# Minibinder design against a Hit-like protein

The target is a Hit-like protein from Candidatus Gottesmanbacteria.

Target sequence: MTAGIASLCSLSREKSAEVIFEDENTLALLDIFPSAPGHTLIIPKKHYVNITQLSSEELKCLFSSVSKLVTILGRVFDTVSFTIGINQGEISGVPHLHVHIIPRFAGDGGGIVQGVVNNKPKESLKEIGEKIRKEIYE

Starting binder sequence: GESEDDRSRRARLEPLARAAQIMIIIYQAYLEEMEKKNGGNDEEDKEEIKRLRKEIEELEKILEELLEELEQ

Computed backbone of the complex, before any changes:
């Protein structure tokens, strides 16, 4: 009976996801629950959960792929407007780093990235800035 | 319109389905690279290929179940 072997051999990326781009280090696939036409995920092939785990060269490769896909998606969907972002450390998030590329259109009902969170600080900007600069420079 | 219970269910299940899909694709890419490079002849590679195929199969079942629940 070859059903088990055929099942393993028939595992194609087309049945599991719509992969639209692949190079040595990265994959791009359409989001299974798209917020817009062309909503794409760019993912490194190496397993990372946190952007701080990538070397400078790996970050360059990842965001070069992001830039390339933005250009391509802009031509396909005739838009220059995009929301690009990474959700990191989410409780129910994916245990693998992925960058969202979401083409934007007039009337799409969407907001902007700073609108996802509403937790205004109680400390002044000066106080917060001093804390951060201390960690960077001292 | 979608009820608050349905929105809560989608908020809980959609990230899990997305996670399953991503992991399936990453494992498939890794498997393809291993099979291409060595033809699966190294004994350690053969065991890893078998493990990856099992992991992919389990994730595909989970994804199918999640998608079915989301359609309800």

Nothing here has been tested in a laboratory: all structures and effects on binding are computed predictions.

Design 1. With E14K + P15G + A29S, all in the binder's first helix, predicted affinity rises. K14 keeps the glutamate's contact with target F33, G15 grazes target G93 and V94, and S29 lies lightly against target E22, L27 and K45. Binder Y30 gains a hydrogen bond to the backbone of target K45, while binder I22 loses target V94. The new bond may contribute, but no single swap can take the credit. This design becomes the template.

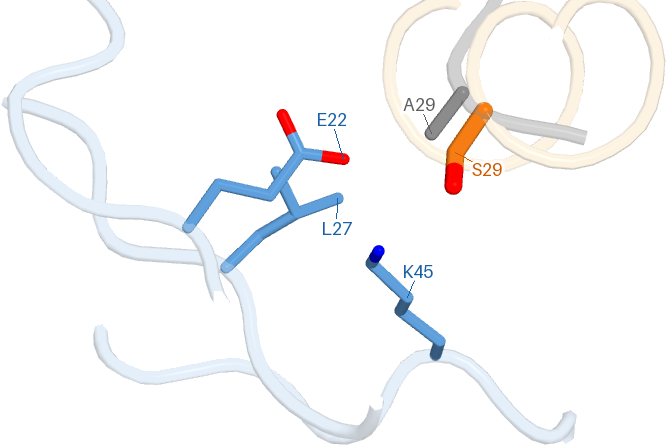
A29S beside target E22, L27 and K45, with the old side chain gray, the new one orange and target residues blue. Dashes in these pictures mark polar contacts in a single prediction; the description keeps to bonds found in a majority of the models.

Design 2. K14T + R18K is predicted to be harmful. T14 still meets target F33. K18 keeps the arginine's salt bridge to target D31 but trades target L41 for F33. Arginine's broad, flat tip may suit this site better than lysine's amine, although removing the charge at position 14 could also be responsible. The template stays.

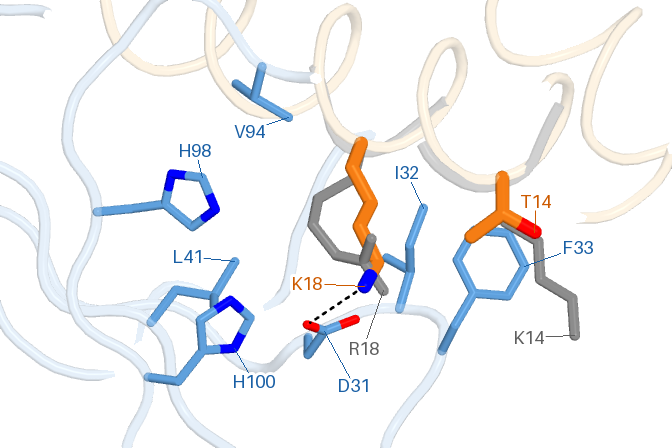
R18K and K14T, with target residues including D31, F33 and L41.

Design 3. K14F alone is expected to give a weaker binder, and lysine is retained. Both side chains rest against target F33, so the contacts do not explain the drop. Offering an aromatic partner to an aromatic target residue is evidently not enough here.

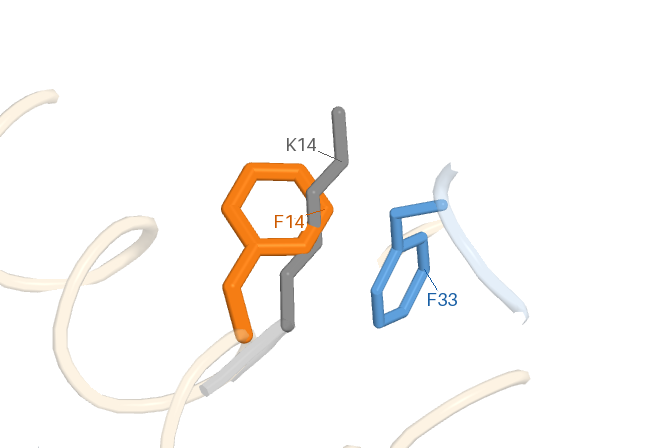
K14F next to target F33.

Design 4. A19T + E60I + L63K leaves predicted binding about the same. T19 keeps the contact with target V94 and adds P95. On the second helix, I60 brushes target S12 instead of S10, and K63 replaces a glancing contact with target I32 by a hydrogen bond to the backbone of target K15. The added contacts bring no net benefit, and the swaps are not adopted.

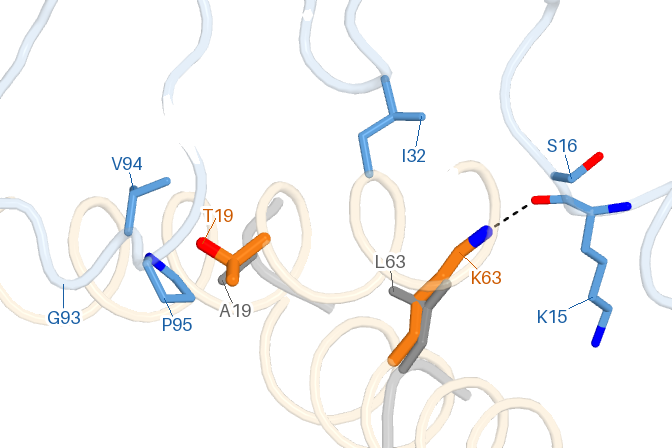
A19T and L63K, with target residues including K15, I32, V94 and P95.

Design 5. Predicted affinity falls sharply with A17K + M23A + I25A, and the binder can no longer be placed reliably. In the template, which is kept, binder A17 sits against target F33, M23 against target H96, and I25 against target A17, V19 and L27. The two alanines remove nonpolar bulk, while lysine puts a long, charged chain where a methyl group was. Either kind of change could undo the fit.

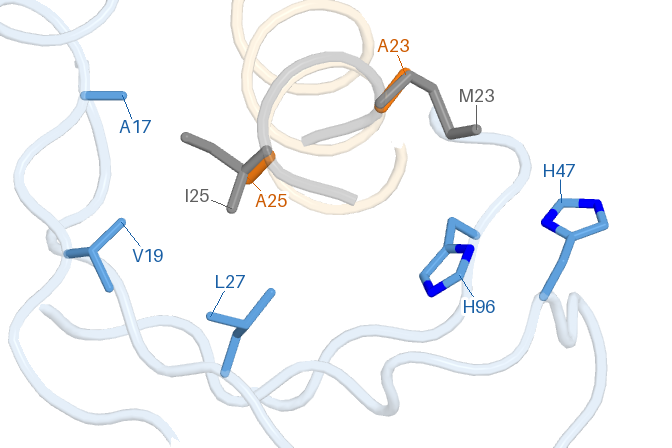
I25A and M23A laid onto the template's pose, with target A17, V19, L27, H47 and H96.

Design 6. S29R is predicted to be harmless but no improvement. Where serine makes only light contact, arginine lies against target E22 and L27 and forms a salt bridge with E22. The binder shifts: its R18 reaches target H100, its M23 reaches target H47, and its E32 is no longer close to the like charge of target E22. However, binder I25 loses target A17 and the Y30 hydrogen bond disappears. Gains and losses plausibly cancel, and serine stays.

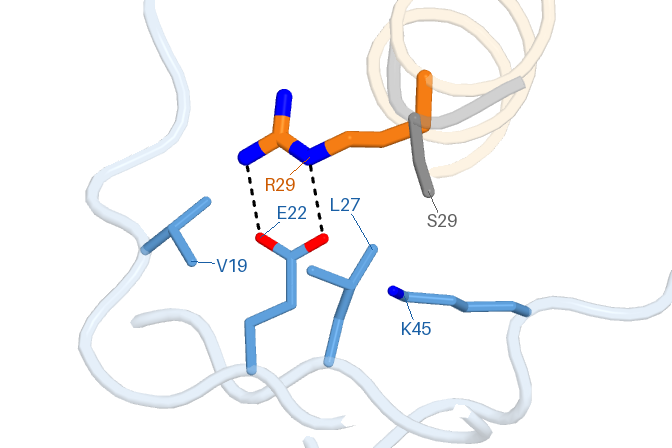
S29R among target V19, E22, L27 and K45.

Design 7. I25K + I26T is expected to hurt badly, and no dependable bound structure emerges. The template's I25 covers target A17, V19 and L27, and its I26 meets target I43, K45 and H96. A charge and a shorter polar side chain are probably poor substitutes on this largely nonpolar surface, though their effects cannot be separated. Both isoleucines remain.

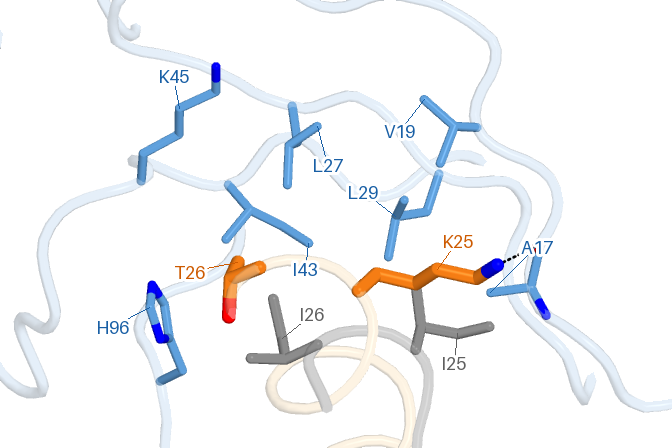
I25K and I26T, with target residues including V19, L27, I43 and K45.

Design 8. Predicted binding is stronger with Q21V. The glutamine, midway along the first helix, touches target A17, L29 and I32, whereas valine settles against I32 alone. Farther along, binder E33 gains a salt bridge to target K45. A compact hydrocarbon may suit these nonpolar neighbors better than an amide that is costly to strip of water. This becomes the template.

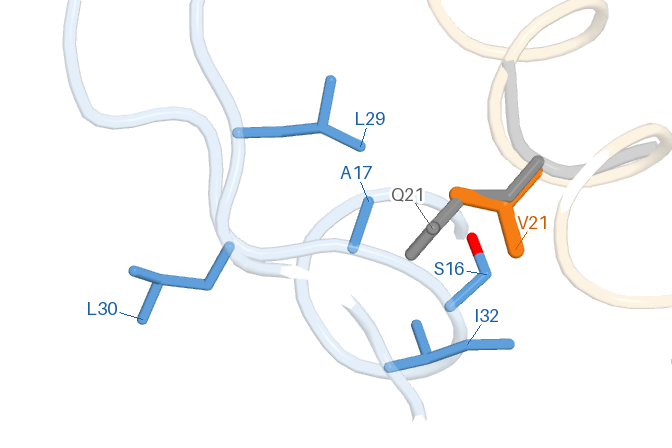
Q21V, with target residues including A17, L29 and I32.

Design 9. E32G + E35M makes little difference to predicted affinity. Toward the end of the first helix, binder E32 sits near the like charge of target E22, and E35 just reaches target T2. Neither replacement holds a steady contact. Removing the apparent repulsion yields no net gain, perhaps because it is mild or because glycine is unfavorable in a helix. The template is unchanged.

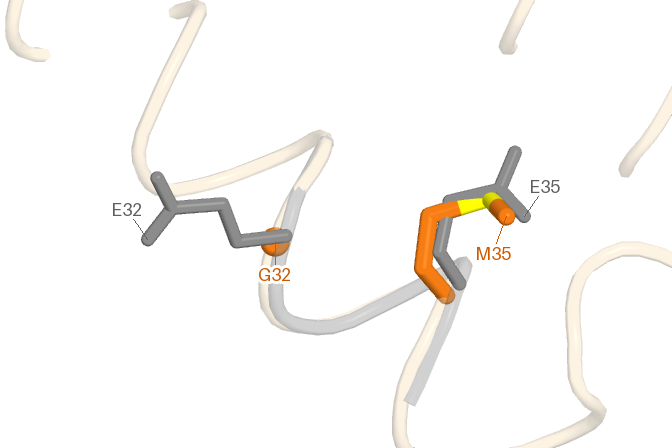
E32G and E35M, with the old binder laid onto the new pose and no target residue near enough to draw.

Design 10. A19K + I22Q is expected to be a much weaker binder and is set aside. The template's I22 nestles among target L41, I43, H96 and H98. The variant docks differently, with Q22 touching target I32 and L41 and hydrogen bonding to the I32 backbone, while K19 still meets target V94. Losing the nonpolar anchor at position 22 is a likely cause, though the lysine may share the blame.

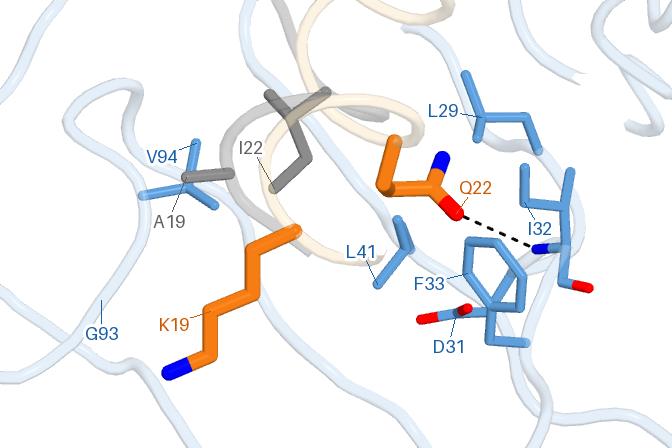
I22Q and A19K, with target residues including I32, L41 and V94.

Design 11. With R18K + A19L + I22L, predicted binding is far weaker and the binder's placement becomes uncertain. The swaps alter the template's contacts from R18 to target D31 and L41, from A19 to target V94, and from I22 to the pocket around target I43 and H98. Each preserves charge or nonpolar character, so shape may be the problem. R18K also appears in design 2, making it a suspect, but it is never tried alone. The template stands.

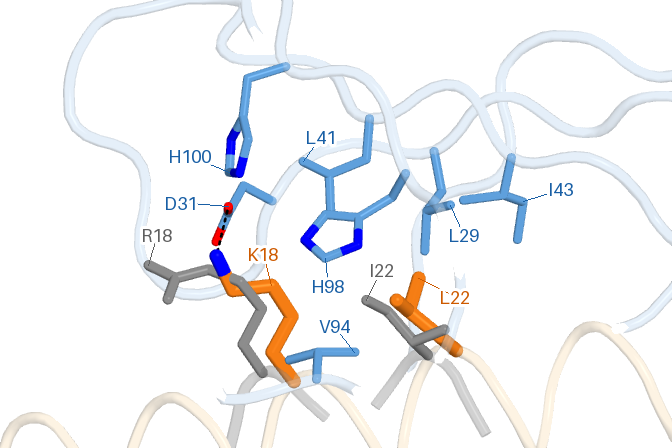
R18K and I22L, with target residues including D31, L41, I43 and H98.

Design 12. A19Y + I22F is predicted to be helpful. Y19 extends beyond target V94 to P95 and H96. F22 keeps target L41, I43, H96 and H98 and adds L29 and V94. As the binder shifts, its I25 exchanges target A17 for L29 and I43, its R18 exchanges target L41 for F33, and its M23 leaves target H96. The rings probably fill the space between the target's strands and histidine-bearing loop more completely. The pair is carried forward as the template.

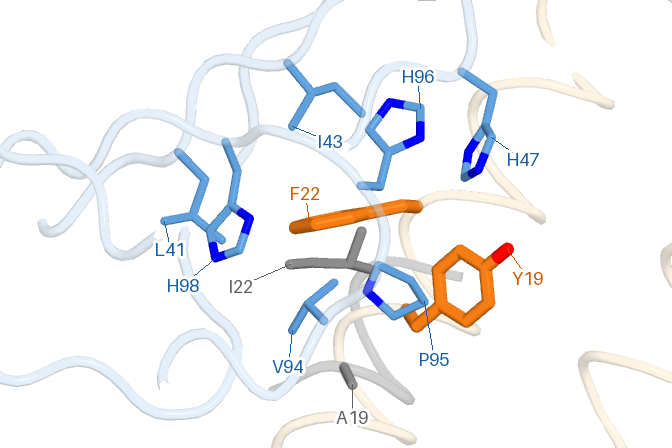
I22F and A19Y, with target residues including L41, I43, V94, P95, H96 and H98.

Design 13. Predicted affinity holds roughly level with I25V + Y27H + E64A. The shorter V25 keeps target V19 and L27 but no longer reaches L29 and I43, suggesting that those extra contacts are dispensable. Binder positions 27 and 64, on the first and second helices, have no lasting target contact before or after. None of the swaps is kept.

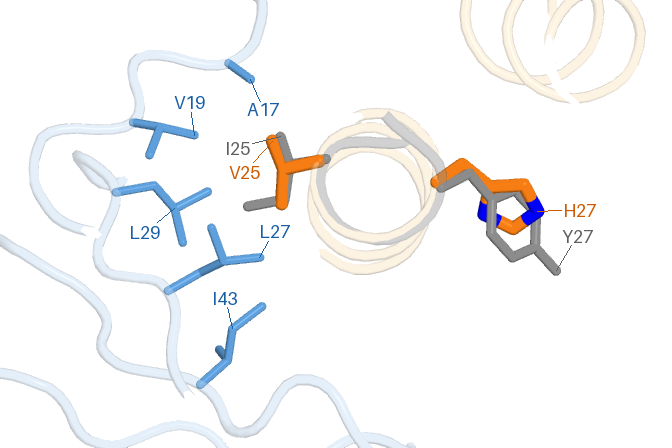
I25V and Y27H, with target residues including V19, L27, L29 and I43.

Design 14. L16Q is expected neither to help nor to hurt. Leucine and glutamine both only skim target G93, so this first-helix position seems too peripheral for the change in polarity to matter. The template keeps leucine.

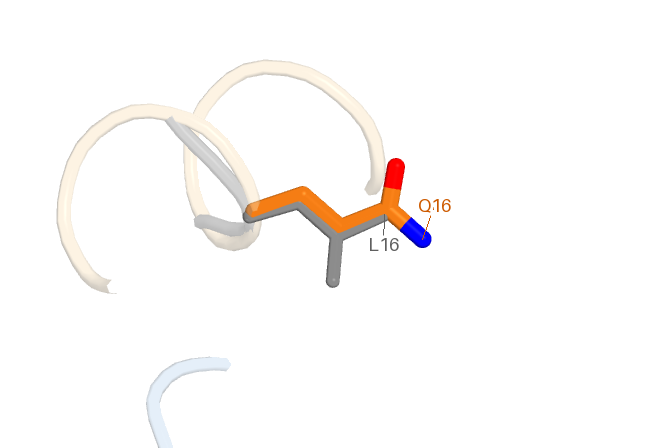
L16Q, with no target residue close enough to be drawn.

Design 15. I26D + S29T is predicted to be very harmful, leaving no trustworthy docking arrangement. The template's I26 rests on target I43 and K45, and its S29 now hydrogen bonds to target E22 and K45. Threonine retains a hydroxyl, and position 29 accepted arginine in an earlier template. The likelier culprit is therefore aspartate, which brings charge to a nonpolar contact, though it is not tested alone. Both swaps are dropped.

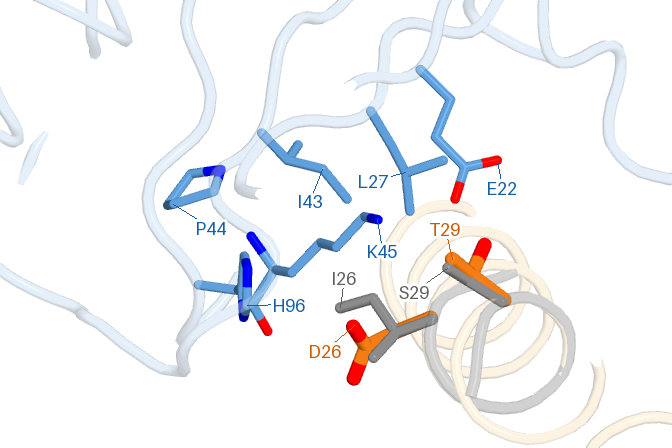
I26D and S29T laid onto the template's pose, with target residues including E22, I43 and K45.

Design 16. I25V + K37R + E60R is expected to bind about as well as the template, which stays. Again V25 holds target V19 and L27 while giving up L29 and I43. Binder position 37, in the connecting loop, makes no steady contact either way, and R60 on the second helix merely grazes target S12 and R13. This supports valine as an acceptable residue at position 25.

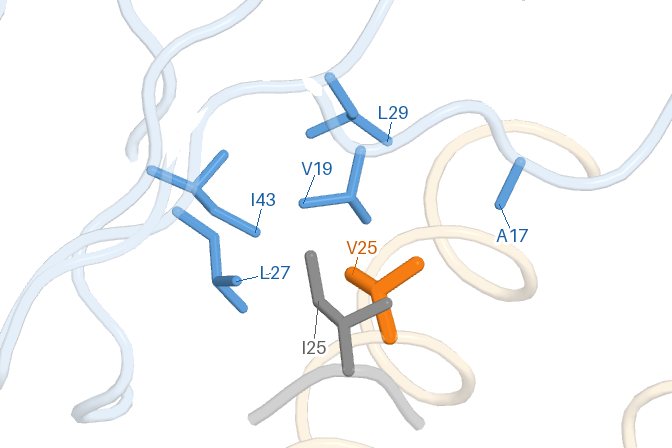
I25V beside target A17, V19, L27, L29 and I43.

Design 17. R18E + V21A + Y30L makes predicted affinity fall steeply, and the modelled complex is unreliable. The template's R18 pairs with target D31 and touches F33, its V21 meets target A17 and I32, and its Y30 lightly contacts target K45. Glutamate would set one negative charge against another at D31, and alanine would shrink a nonpolar contact. Both are plausible causes, and the leucine cannot be cleared. The template is retained.

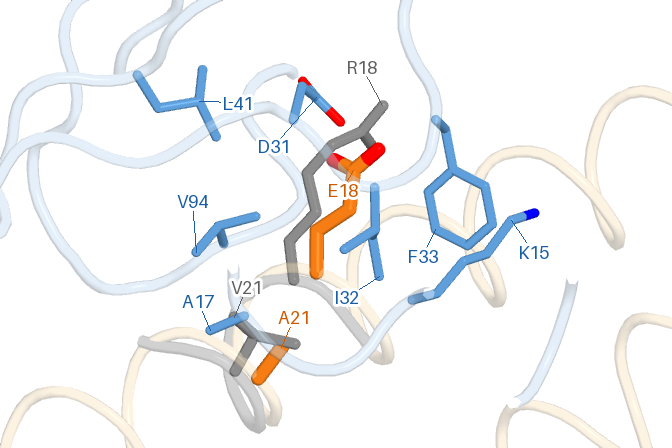
R18E and V21A laid onto the template's pose, with target residues including A17, D31, I32 and F33.

The best overall is design 12, which carries E14K + P15G + A19Y + Q21V + I22F + A29S. Its predicted binding is far stronger than that of the starting design, and its interface is modelled with confidence.

Final binder sequence: GESEDDRSRRARLKGLARYAVFMIIIYQSYLEEMEKKNGGNDEEDKEEIKRLRKEIEELEKILEELLEELEQ

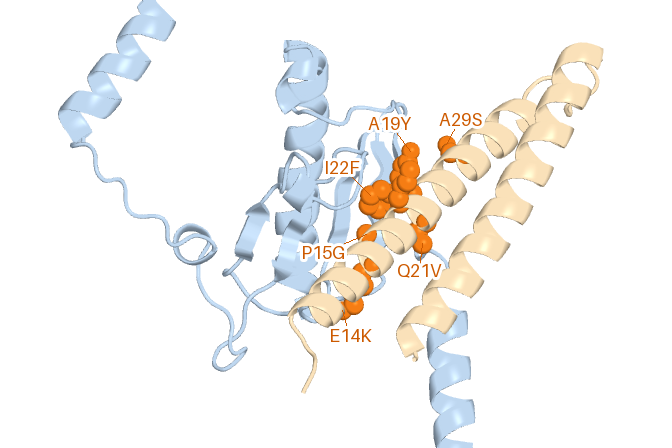
The final complex, with the target pale blue, the binder pale orange and side chains that differ from the start as orange spheres.

The predictions favor a binder that presents a mostly nonpolar helix face to this target's strands and neighboring loops. At its center, they favor F22 among target L29, L41, I43, V94, H96 and H98, together with Y19 along the target loop from V94 to H96. Flanking these are valine at binder position 21 against target I32, isoleucine or valine at 25 against target V19 and L27, and isoleucine at 26 against target I43 and K45.

On one side of this core, the favored arrangement has binder R18 paired with target D31, while binder K14, A17, L67 and L70 surround target F33. On the other, binder S29 hydrogen bonds to target E22 and K45, a site where arginine is also tolerated.

The predictions argue against phenylalanine at binder position 14 and, with less certainty because the swaps come in groups, against polar or charged residues at 22, 25 and 26, alanine at 21 or 25, and replacing A17 or R18. The swaps tried at peripheral binder positions such as 16, 32, 35, 60 and 63 bring no predicted gain, even when a hydrogen bond is added or a like charge removed.